The starting design is a nanobody that sits against a bacterial cupin domain-containing protein, mainly through its CDR3 loop.

Target sequence: METVTEVVKNMAGGDGEVTIKRILGEKELNGKCGLYAQVTIQPGSSLGYHEHKNESETYYILSGTAEYNDNGTTRTVKAGDVTYTPDGCGHALKPIGNEPVVFMALIIFD

Starting nanobody: EVQLVESGGGLVQPGGSLTLSCAASGFTFSSYLMAWYRQAPGKKRELVAGISSGGTPKYADSVKGRFTISRDNAKNSVYLQMNSLRAEDTAVYYCAAYPNPLTDFREGNAYWGQGTLVTVSS

Numbering is sequential along each chain, with no antibody scheme. In CDR3, P101 and L102 cover a largely nonpolar patch around target M11, while N100, G108 and N109 hydrogen-bond along target E51 to E55. Binder R106 and N109 lie against target F109.

Every gain, loss or tie described here is a computational estimate, and the structures are likewise computed rather than measured. All mutations are in the binder, and each mutant is compared with its parent, the best design so far.

Q: After P99K, how well does the nanobody bind?

A: Far less well, by prediction. Binder P99 rests against target E51 and K53, and the mutant has no reliable placement. Lysine may loosen the loop or repel K53.

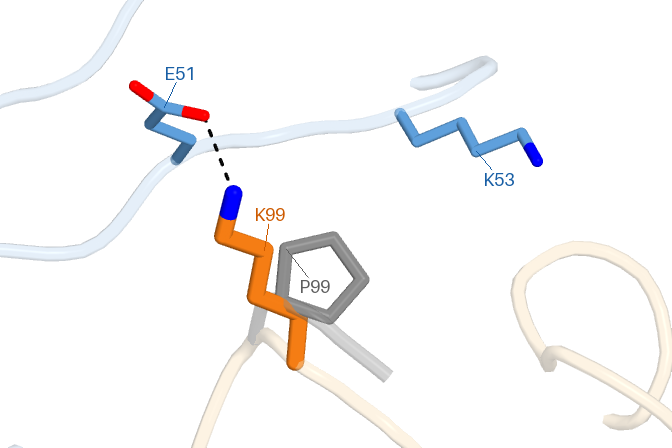
P99K beside target E51 and K53, with the old side chain gray, the new one orange and target residues blue. In every panel, a dashed line is a polar contact in that particular model; some don't hold up in repeat predictions, and the text doesn't count them.

Q: Is N100V/R106H worth making?

A: Probably not; predicted binding falls steeply, and the pose becomes uncertain. Valine cannot reproduce N100's side-chain hydrogen bond to target E55, and histidine may cover target F109 less well than arginine. Either could be responsible.

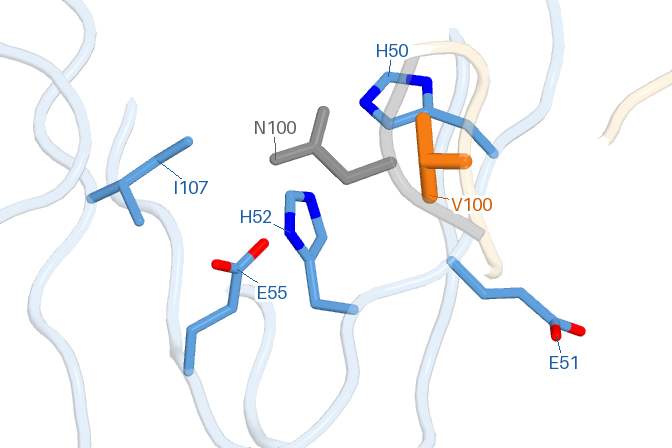
N100V laid onto the parent's pose, near target E51, H52 and E55.

Q: What's the binding verdict on S52Y/N109S?

A: Unfavorable: much weaker predicted binding, with no dependable pose. Binder S52 has no lasting contact, whereas N109 hydrogen-bonds to target E55 and the K53 backbone. Serine may be too short to bridge them, though the tyrosine could also matter.

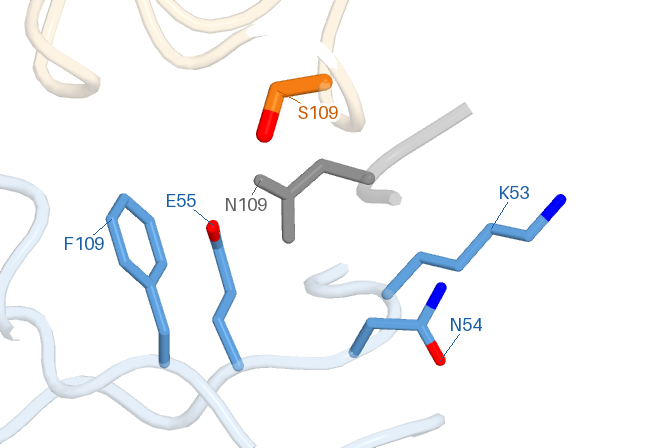
N109S near target K53, N54, E55 and F109.

Q: True or false: R106W would outperform the parent.

A: False; it is predicted to fall far behind. Arginine lies against target F109, and although tryptophan might seem a natural aromatic partner, no convincing pose emerges. Its rigid bulk may not fit where a flexible chain does.

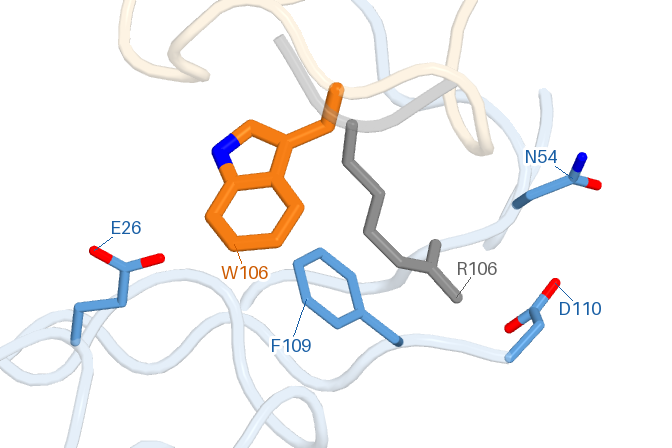
R106W laid onto the parent's pose, near target N54, F109 and D110.

Q: How well does the nanobody bind with N109M?

A: Much less well, by prediction, and its placement is unclear. Methionine could in principle cover target F109, but it lacks the amide that bonds to target K53 and E55. Nonpolar contact alone seems insufficient.

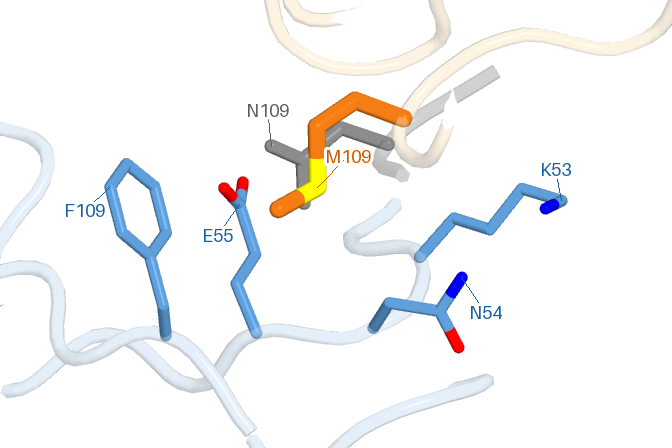
N109M near target K53, E55 and F109.

Q: Would N109D be worthwhile?

A: Probably not; binding is predicted to fall. Aspartate replaces a hydrogen-bond donor with a negative charge beside target E55. Repulsion plausibly outweighs new hydrogen bonds from binder S53 to the target N10 backbone and from the binder G108 backbone to target K53.

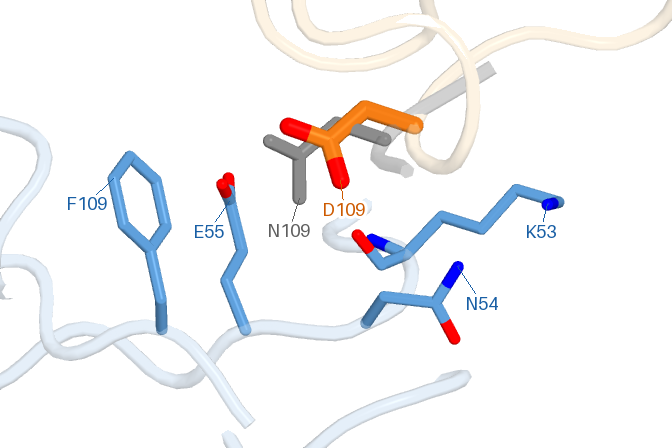
N109D near target K53, N54 and E55.

Q: What's the verdict on Y32F/R106Q?

A: Unfavorable: far weaker computed binding and no trustworthy pose. Phenylalanine lacks the hydroxyl for Y32's hydrogen bond to target E51, while glutamine shortens and neutralizes the side chain on target F109. Their effects cannot be separated.

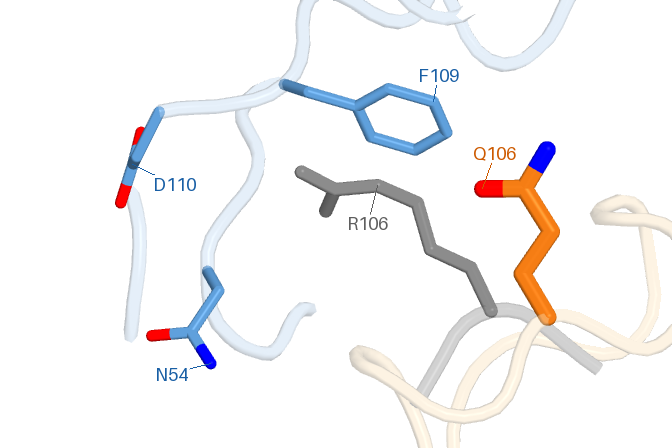
R106Q near target N54, F109 and D110.

Q: True or false: S31Y/N100P would beat the parent.

A: False; predicted binding is far worse, with the pose unresolved. Binder S31 only grazes target A12 and Y49, and tyrosine may crowd them. Proline removes N100's backbone NH and side-chain amide, probably disrupting its bonds to target E51 and E55.

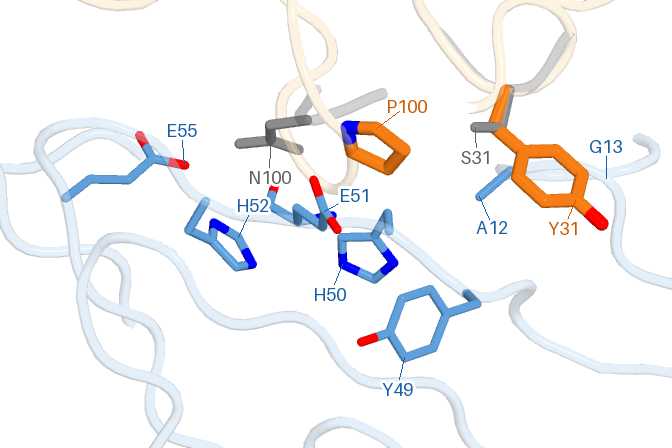
S31Y/N100P laid onto the parent's pose, near target A12, Y49, E51 and E55.

Q: After S31T, how well does the nanobody bind?

A: Better, by prediction. Threonine adds a methyl group, and a glancing contact becomes packing against target A12. That snugger fit may explain the gain, even though binder N100 loses its backbone hydrogen bond with target E51. This mutant becomes the parent.

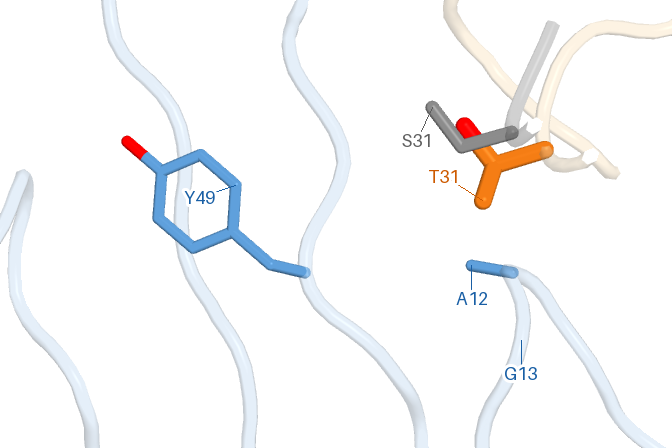
S31T near target A12, G13 and Y49.

Q: Is S52T/D104V worth making?

A: Probably, yes; a gain is predicted, and both mutations carry forward. The contacts do not explain it: binder position 52 still has no stable partner, and 104 still only brushes target G34 and F109. Removing a charge beside a nonpolar surface may help, but neither mutation is tested alone.

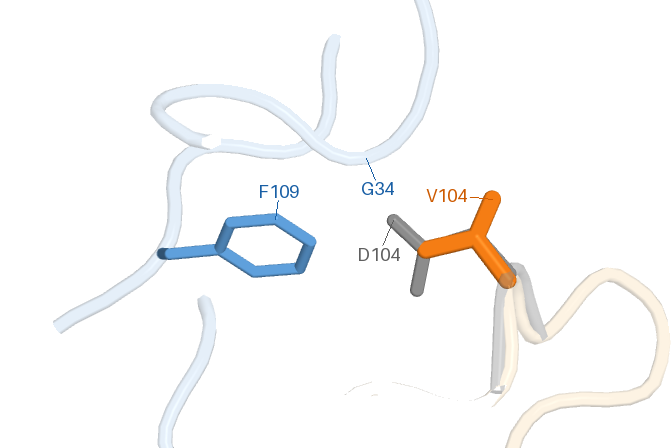
D104V near target G34 and F109.

Q: What's the binding verdict on N100T?

A: Unfavorable: much weaker predicted binding. Threonine keeps asparagine's packing against target H52 and its hydrogen bond to E55, and adds bonds to target H52 and the E51 backbone. These contacts leave the loss unexplained; extra hydrogen bonds need not mean a better design.

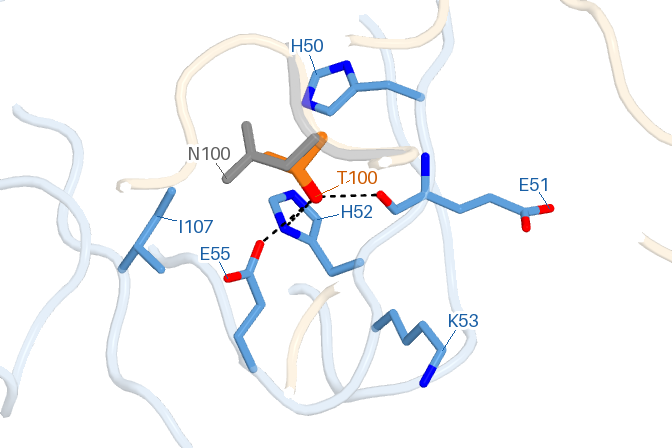
N100T near target E51, H52 and E55.

Q: True or false: Y32R would outperform the parent.

A: False; it is expected to do far worse. In this parent, Y32 only skims target E51. Arginine forms no salt bridge with that glutamate and merely brushes target Y49 and H50. Such faint contacts do not account for so large a drop.

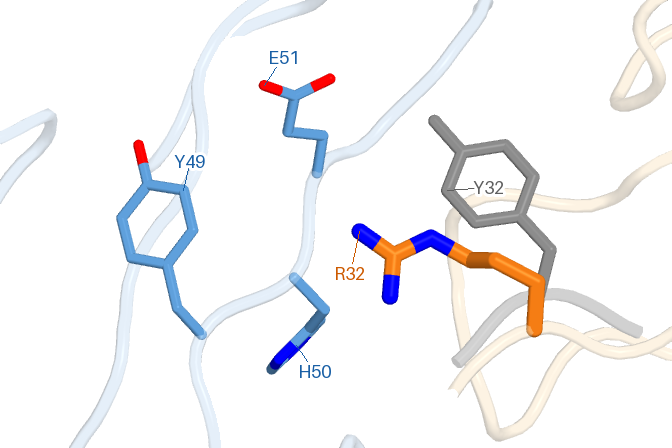
Y32R near target Y49, H50 and E51.

Q: How well does the nanobody bind after L33P?

A: Better than before, by prediction, so P33 joins the parent. Neither leucine nor proline makes sustained contact with the target. The benefit may be indirect, with proline restricting the CDR1 backbone to a useful shape.

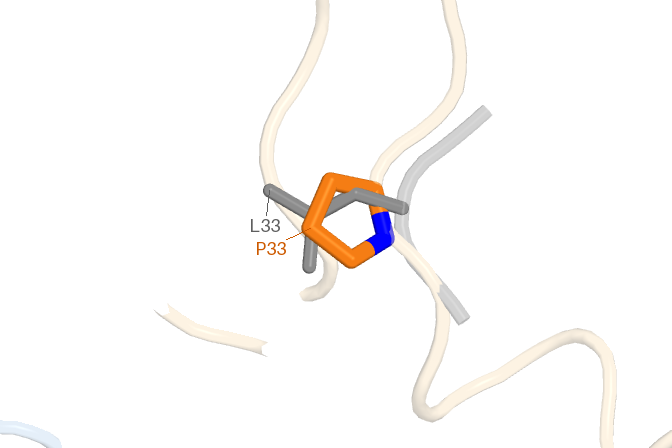
L33P, with no target residue close enough to draw.

Q: Would P99T/P101T be worthwhile?

A: Probably not; predicted binding drops sharply and no clear pose remains. Binder P99 lies against target E51 and K53, and P101 against target M11 and H50. Removing both rings may sacrifice loop rigidity along with that packing.

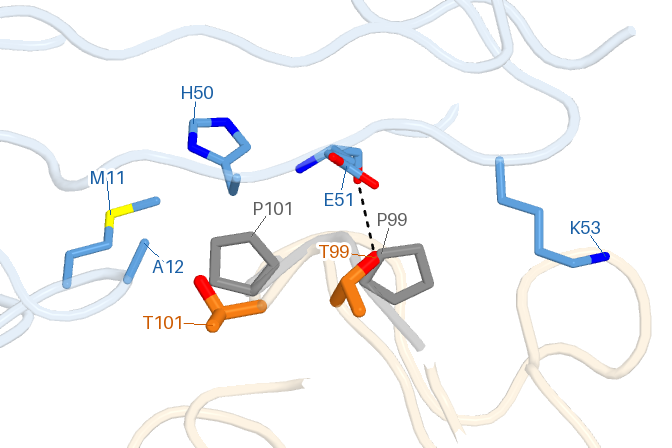
P99T/P101T near target M11, H50, E51 and K53.

Q: What's the verdict on V104Y/N109Y?

A: Unfavorable: far weaker modelled binding, without a settled placement. Both parent residues now lie against target F109, and binder N109 hydrogen-bonds to the backbone of target K53 and N54. Two tyrosines may overfill this space and break those bonds.

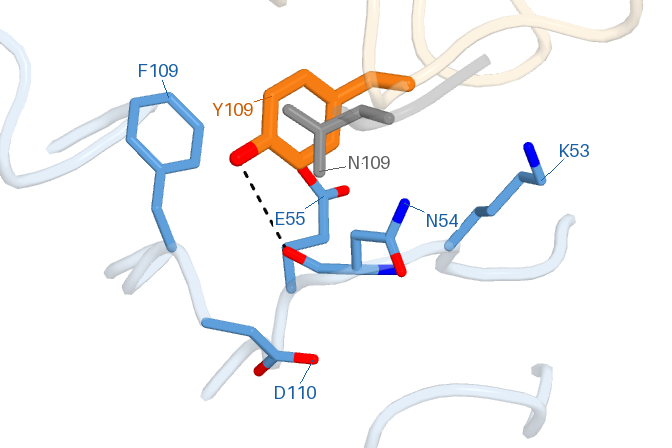
N109Y near target K53, N54 and F109.

Q: True or false: P99A/N100V would beat the parent.

A: False; it is predicted to trail badly, and its pose is uncertain. Alanine removes the ring that meets target E51 and K53, and valine cannot donate asparagine's hydrogen bond to target E55. Both mutants containing N100V fare poorly, but neither isolates it.

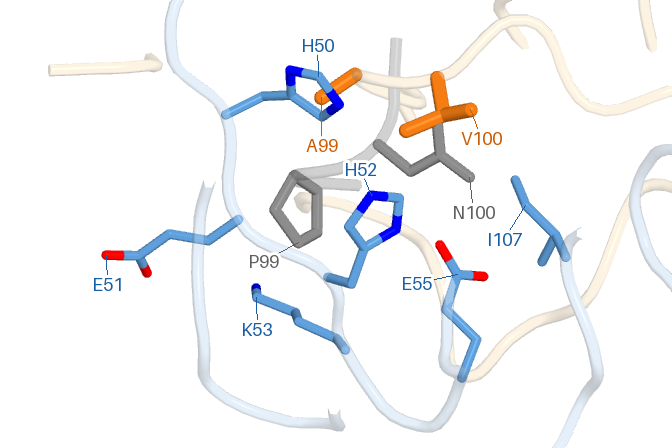
P99A/N100V near target E51, H52, K53 and E55.

Q: After S53T/P57T, how well does the nanobody bind?

A: About as well as before, by prediction. Neither CDR2 position engages the target consistently before or after, which fits a neutral result. The parent stays unchanged.

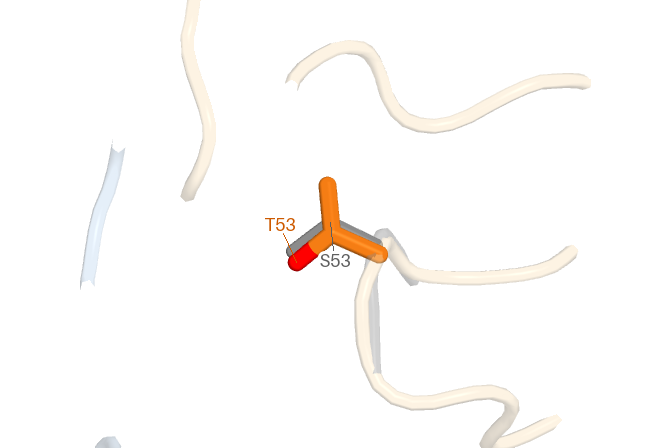
S53T, with no target residue close enough to draw.

Q: Is N109D worth making in the current parent?

A: Probably not; predicted binding falls again. Asparagine's bonds to the backbone of target K53 and N54 give way to an aspartate bond to N54, with a likely repulsive charge near target E55. Binder R106 gains a hydrogen bond to the target N54 backbone, but binder G108 loses its bond to that residue. The parent is retained.

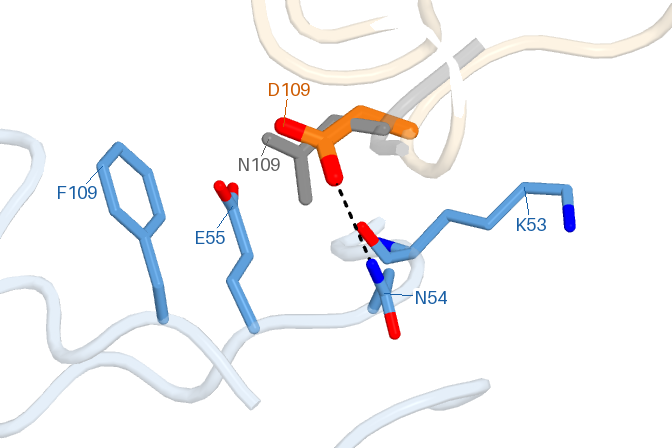
N109D near target K53, N54, E55 and F109.

The best design overall carries S31T/L33P/S52T/D104V and is predicted to bind far better than the start, with a confidently modelled interface.

Its sequence: EVQLVESGGGLVQPGGSLTLSCAASGFTFSTYPMAWYRQAPGKKRELVAGITSGGTPKYADSVKGRFTISRDNAKNSVYLQMNSLRAEDTAVYYCAAYPNPLTVFREGNAYWGQGTLVTVSS

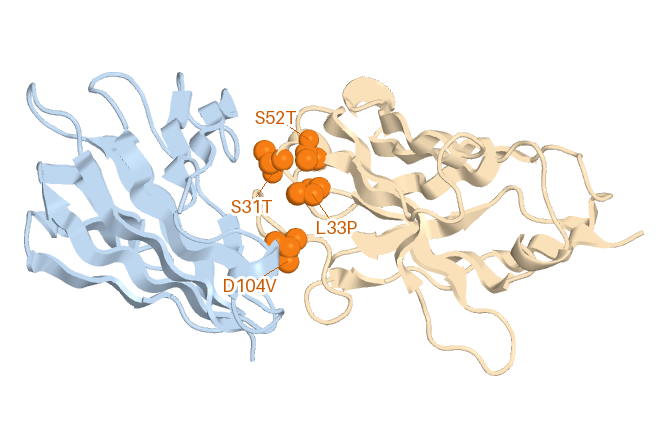
The whole final complex, with the target pale blue, the binder pale orange and side chains that differ from the start as orange spheres.

For this target, the predictions favor a CDR3 that combines nonpolar packing with precisely placed neutral amides. Binder P99 and Y111 rest against target K53, P101 covers target M11 and H50, and L102 meets target M11, I20 and L35. Asparagine is preferred at binder 100, bonding to target E55, and at 109, bonding to the target backbone beside binder G108. Target F109 appears to suit the binder's compact V104 and flexible R106, which also bonds to the target D110 backbone.

The predicted gains come from modest changes around that core: T31 against target A12, proline at binder 33, and T52 together with V104. The predictions argue against a negative charge at binder 109, arginine at 32, tryptophan at 106, and replacing the CDR3 prolines or asparagines, although some of that evidence comes from paired mutations.